User: The target is a DUF6673 domain-containing protein from Oscillospiraceae.

Target sequence: MRINGVELPLDLYDLETAGRVQKALCNLSQELGALERKDVDWCESLREQMGAICRFFDTAFGKGTARRLFGRRQNLRSGYDAVNEFFRAFYEIRSRPDML

Starting nanobody, numbered sequentially: QVQLQESGGGLVQAGGSLRLSCAASGHISGIDAMGWFRQAPGKEREFVGAISLKDGSTSYADSVKDRFTISRDNAKNTVYLEMNNLKPEDTAVYYCAARYFSGNIFKNPGLYAYWGQGTQVTVSS

Modelled complex:
Amino acid sequence: MRINGVELPLDLYDLETAGRVQKALCNLSQELGALERKDVDWCESLREQMGAICRFFDTAFGKGTARRLFGRRQNLRSGYDAVNEFFRAFYEIRSRPDML
Amino acid sequence: QVQLQESGGGLVQAGGSLRLSCAASGHISGIDAMGWFRQAPGKEREFVGAISLKDGSTSYADSVKDRFTISRDNAKNTVYLEMNNLKPEDTAVYYCAARYFSGNIFKNPGLYAYWGQGTQVTVSS
Repeated sequence: MRINGVELPLDLYDLETAGRVQKALCNLSQELGALERKDVDWCESLREQMGAICRFFDTAFGKGTARRLFGRRQNLRSGYDAVNEFFRAFYEIRSRPDML
Repeated sequence: QVQLQESGGGLVQAGGSLRLSCAASGHISGIDAMGWFRQAPGKEREFVGAISLKDGSTSYADSVKDRFTISRDNAKNTVYLEMNNLKPEDTAVYYCAARYFSGNIFKNPGLYAYWGQGTQVTVSS
């Protein structure tokens, strides 16, 4: 798949790739869920959410991926747009007839 | 691409009831959940409630719990928000949203990929 002009190979038949993706999904869900329960200030919440998104991409696709996607100037809208594009492509692959 | 179309908004007296509908069309395969958010004038967009399209479980904001019910018609790809015992504080534009994300985090608007245009609900005192 391609996000923000970055090619992100996603081969879910490769067991190592599937394992990284599953770990990344679990971590993102846990981190964002924990933030929903925290009483933190507005700015800290934005930073922690962006951090969770960056860790998601680095876990799924390798160290440095989030820097390639978002650069130095991180924007939470861009972060969530990338996450939503990943999930759209991920579920499209998972819905193929030849996928078990 | 998924298109969401809300309907059923309008003017209602306090204590009244209203049912909103959200019809989904396009590439709806893989949508994991649909939800309702609202935005009153001068306020931030807030979560109202959501339904999982996988197991039918629901989640509601505390302010609407016991008054609002979300249901789904699988045959029509439509989600409903039944609003009972309406209060002036419920006055807002109500937005339907859809997501692919499969976690139990329903309240985070960033995880919703698609949004409707909104429908106005006005509750007079």

Reply: All structures and effects discussed here are computed predictions, not measurements, so real binding may differ.

User: In the binder's CDR3, N108 hydrogen-bonds to target Y80. What does N to K at position 108 do?

Reply: It is predicted to weaken binding greatly. The design cannot be placed reliably on the target, perhaps because a long, charged lysine fits poorly where a compact amide sat.

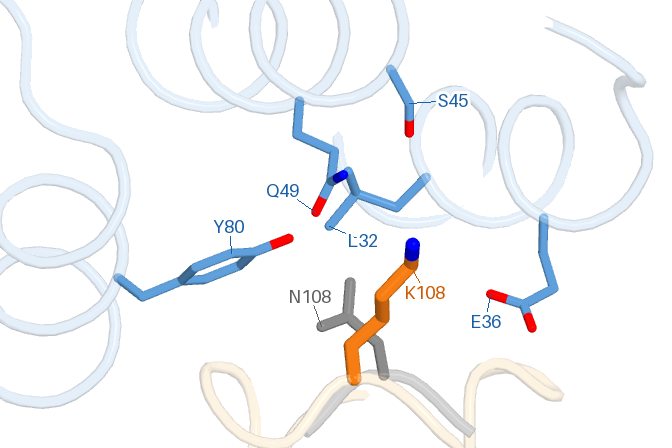
N to K at position 108 near target L32, E36 and Y80, with the old side chain gray, the new one orange and target residues blue. Throughout, dashed lines are the polar contacts of just the one model drawn; the discussion ignores those that don't recur across predictions.

User: Also in CDR3, G110 makes a backbone hydrogen bond to target N84. What about G to E at position 110?

Reply: This design underperforms in silico. Glutamate keeps that bond and reaches target Y80, but holding a charge against an aromatic ring may cost more than the contact returns.

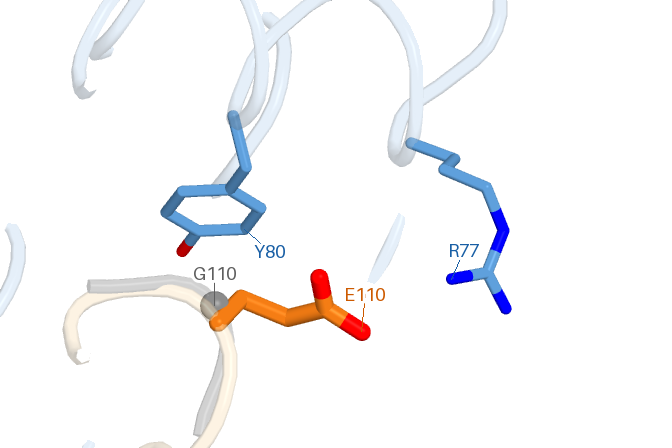
G to E at position 110, with target R77 and Y80.

User: Y112 of CDR3 only grazes target N84. How does Y to L at position 112 fare?

Reply: It is expected to reduce affinity sharply, and no dependable pose emerges. So faint a contact hardly explains that; the tyrosine may support the loop's own shape.

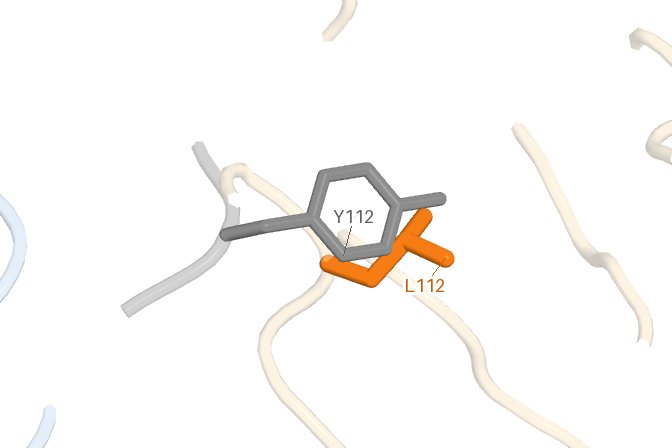
Y to L at position 112, with no target residue close enough to draw.

User: Back at the glycine bonded to target N84, what about G to M at position 110?

Reply: The edit is predicted to be beneficial, and this design becomes the parent. Methionine retains the backbone bond and lies against target R77 and Y80. Unlike glutamate, it probably covers the ring and arginine's hydrocarbon stem without burying a charge.

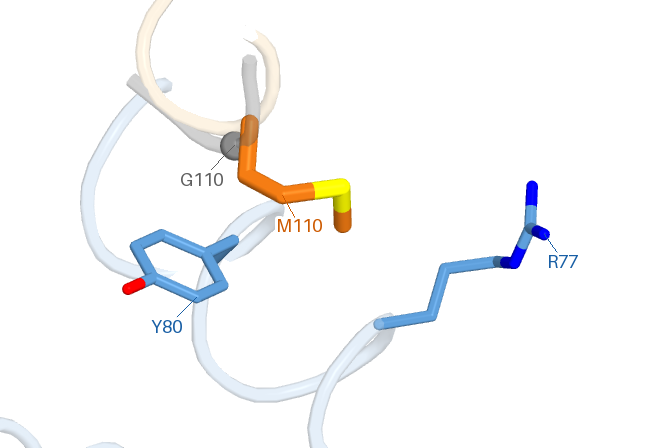
G to M at position 110, with target R77 and Y80.

User: The next design combines G to A at position 30, Y to K at position 100 and A to L at position 113. What happens?

Reply: In the parent, G30 of CDR1 brushes target Y91, while in CDR3, Y100 rests on target F87 and R88, and A113 on N84. The combination underperforms heavily in silico, with no trustworthy pose. Lysine beside target R88 could be unfavorable, but no edit can be singled out.

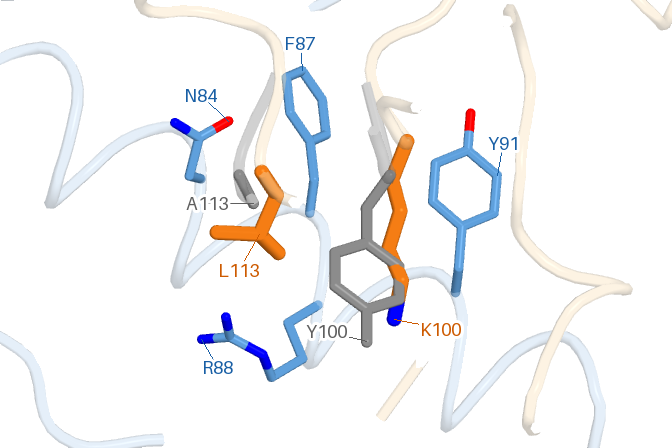
Y to K at position 100 and A to L at position 113, with target N84, F87, R88 and Y91.

User: What about Y to L at position 100 alone, replacing the ring against target F87 and R88?

Reply: A large loss of affinity is expected. The binder shifts, leucine touches target F87, R88 and Y91, and binder A113 and Y114 reach R88. Those added contacts apparently cannot replace a flat ring suited to aromatic and arginine neighbors.

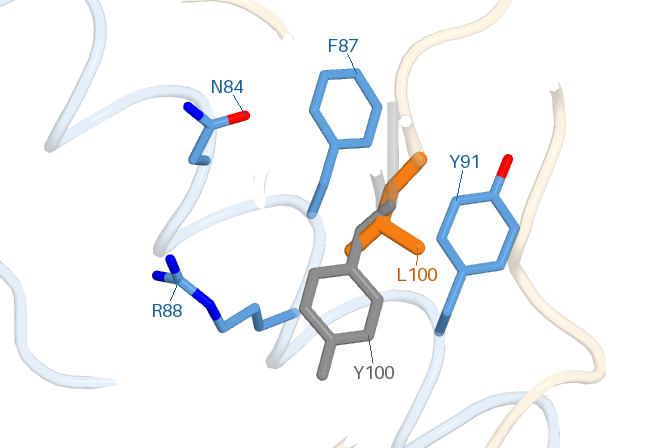
Y to L at position 100, with target N84, F87, R88 and Y91.

User: I105 in CDR3 lies against target S29, L32 and G33. What follows from I to R at position 105?

Reply: It is predicted to strengthen binding and is carried forward. Arginine forms a salt bridge with target E36 and hydrogen-bonds to the backbone of L32, suggesting this spot welcomes polar partners.

The pose also moves, which may contribute. Binder H27 bonds to target S95 and Y100 reaches target Y91, while F101 leaves target L28 and S29, and N108 loses its bond to target Y80.

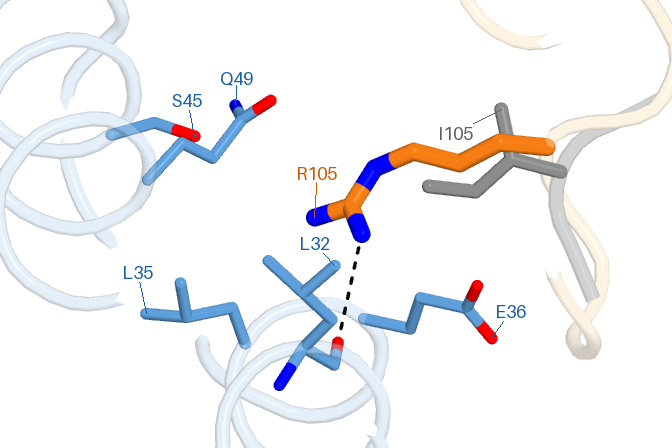
I to R at position 105 near target L32, L35 and E36, with the old binder overlaid on the new pose.

User: L111 of CDR3 sits against target Y80. Does L to M at position 111 matter?

Reply: It is predicted to be neutral, so the parent stays. Methionine also rests on Y80, probably doing much the same job. Elsewhere, binder S102 bonds to target S29 and R105 touches target L35, without evident benefit.

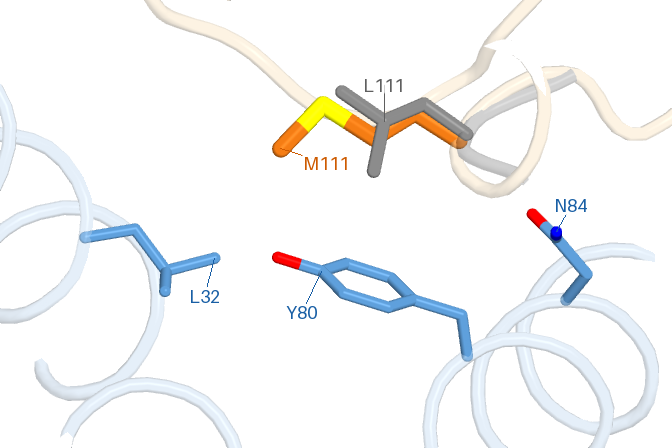
L to M at position 111, with target L32, Y80 and N84.

User: What about R to N at position 105, L to Q at position 111 and Y to W at position 114 together?

Reply: In the parent's CDR3, R105 engages target L32 and E36, L111 meets target Y80, and Y114 meets target R88. This design outperforms the parent in silico and replaces it.

N105 gives up the salt bridge but contacts E36 and makes a backbone hydrogen bond with it. Q111 stays on Y80, W114 stays on R88, and binder S102 bonds to target S29. Tryptophan's broader ring may suit arginine, though the credit cannot be divided among the edits.

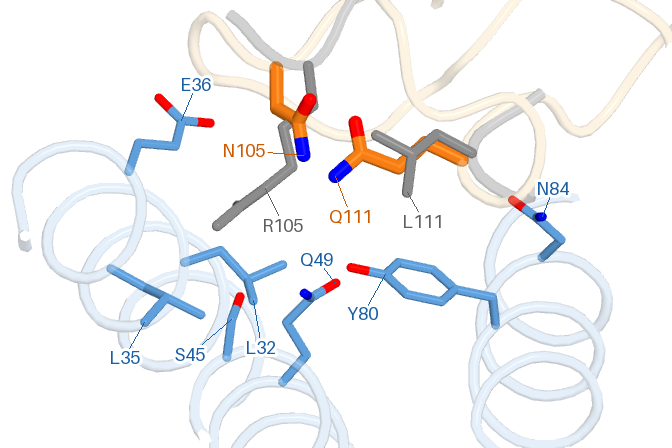
R to N at position 105 and L to Q at position 111, with target L32, E36, Y80 and N84.

User: Binder Y112 still scarcely meets target N84. What does Y to T at position 112 do?

Reply: The edit is predicted to be strongly deleterious. Threonine gains a backbone bond to N84, but binder S102 loses its bond to target S29. As with leucine, a smaller side chain may leave CDR3 poorly supported.

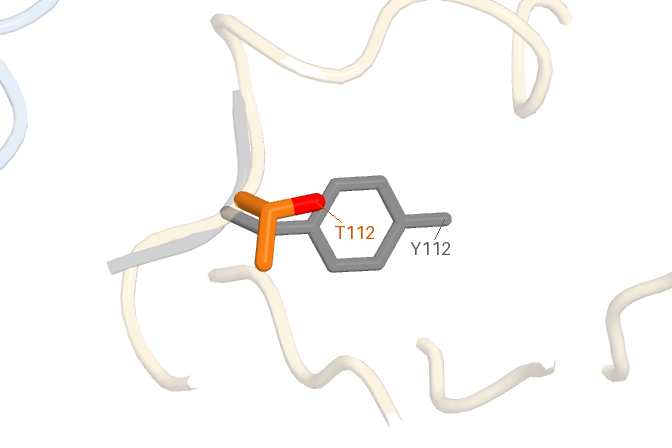
Y to T at position 112, with no target residue within drawing range.

User: How does a design fare with S to H at position 102, G to I at position 103 and A to H at position 113?

Reply: In the parent's CDR3, S102 bonds to target S29, G103 skims target E36, and A113 touches target N84 while making a backbone bond with R88. Together the edits are expected to reduce affinity greatly, and the binder's placement becomes uncertain. Each adds bulk, so crowding is plausible, but the culprit is unknown.

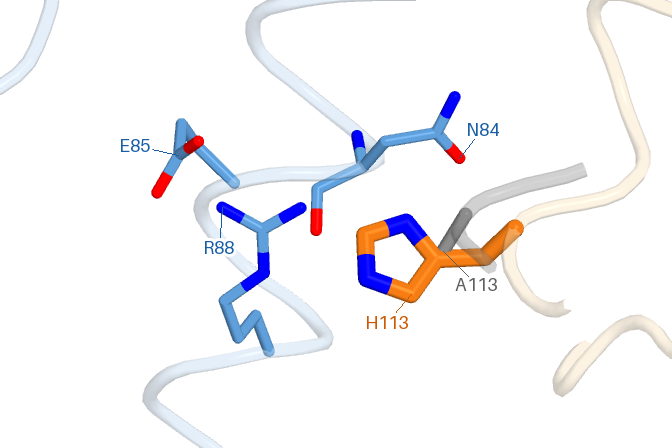
A to H at position 113, with target N84, E85 and R88.

User: F101 of CDR3 nestles among target L32, Y80, V83 and F87. What about F to L at position 101?

Reply: Predicted binding weakens substantially. Leucine touches target L28, L32 and F87 but misses Y80 and V83, so it probably underfills this hydrophobic pocket. Binder V2, H27 and I28 reach target Y91, while the bonds to target S95 and S29 disappear.

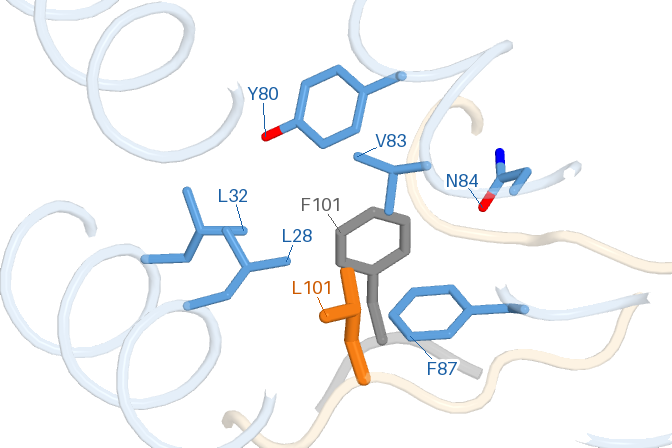
F to L at position 101, with target L28, L32, Y80, V83 and F87.

User: And Q to I at position 111, where glutamine lies on target Y80?

Reply: It underperforms the parent in silico. Isoleucine still touches Y80, so the contacts offer no explanation. Branching near the backbone may fit less well than leucine, methionine or glutamine.

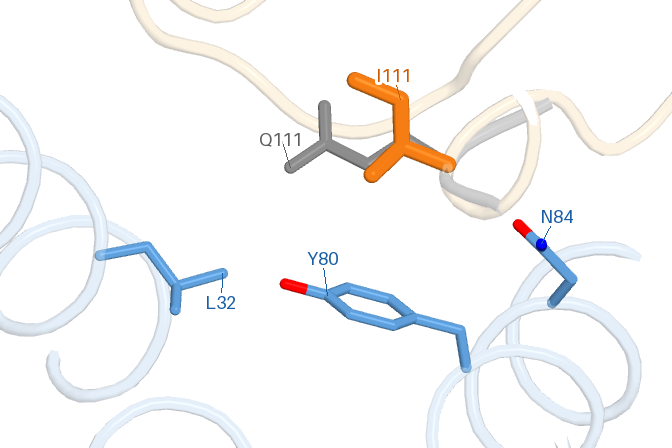
Q to I at position 111, with target L32, Y80 and N84.

User: What about F to Y at position 101, in the pocket of target L32, Y80, V83 and F87?

Reply: This edit is predicted to be highly deleterious. Tyrosine contacts target S29, L32 and F87 but loses Y80 and V83, suggesting that its hydroxyl does not fit the nonpolar pocket. Binder Q111 gains a bond to target Y80, but H27 loses its bond to target S95.

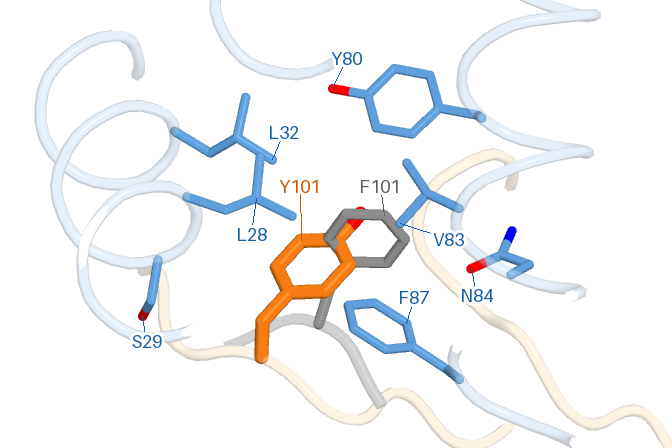
F to Y at position 101, with target S29, L32, Y80, V83 and F87.

User: What comes of Y to N at position 100, N to D at position 104 and A to M at position 113?

Reply: The parent's Y100 covers target F87, R88 and Y91, its N104 makes a backbone bond with target E36, and its A113 meets target N84 and R88. The design underperforms by a wide margin in silico and lacks a credible pose. Losing the ring, putting a negative charge near E36 or crowding N84 could each contribute.

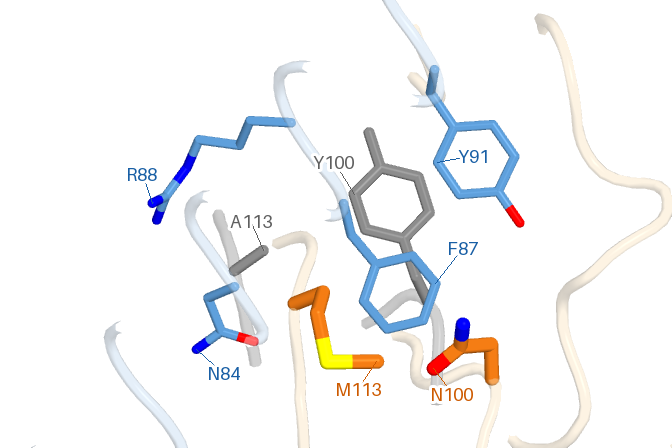
Y to N at position 100 and A to M at position 113, with target N84, F87, R88 and Y91.

User: G30 in CDR1 makes only glancing contact with target Y91. What does G to M at position 30 do?

Reply: It is expected to reduce affinity markedly. Methionine reaches target Y91 and R94, but binder Y100 trades target Y91 for F90, and H27 loses its bond to target S95. The added bulk may displace more useful contacts.

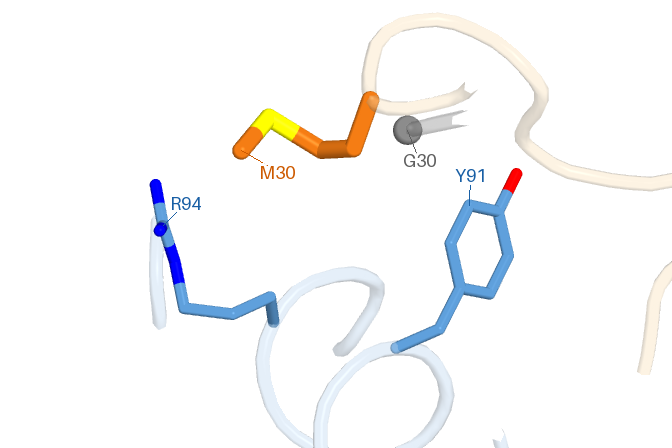
G to M at position 30, with target Y91 and R94.

User: Which design is best overall, and what does this target want?

Reply: The best carries N105, M110, Q111 and W114. It far outperforms the starting nanobody in silico, with a confidently predicted interface.

Final sequence: QVQLQESGGGLVQAGGSLRLSCAASGHISGIDAMGWFRQAPGKEREFVGAISLKDGSTSYADSVKDRFTISRDNAKNTVYLEMNNLKPEDTAVYYCAARYFSGNNFKNPMQYAWWGQGTQVTVSS

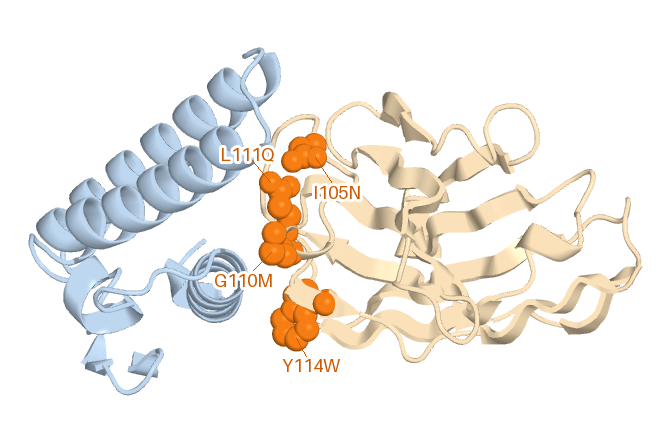
The final complex, with the target pale blue, the binder pale orange and side chains that differ from the start as orange spheres.

The predictions favor an interface carried by CDR3 against the target's helices. They favor phenylalanine at 101 for the pocket of target L32, Y80, V83 and F87, tyrosine at 100 against target F87, R88 and Y91, and a long, uncharged side chain at 110 over target L76, R77 and Y80.

Position 105 appears to suit a polar partner for target E36, 111 accepts leucine, methionine or glutamine against target Y80, and 114 accommodates a large ring on target R88. Binder H27 and S102 add hydrogen bonds to target S95 and S29.

The predictions disfavor lysine at 108, glutamate at 110, isoleucine at 111, leucine at 100, and leucine or tyrosine at 101. Enlarging A113 is suspect, though seen only alongside other edits. They also favor keeping G30 small and Y112 intact, even though both make little contact with the target.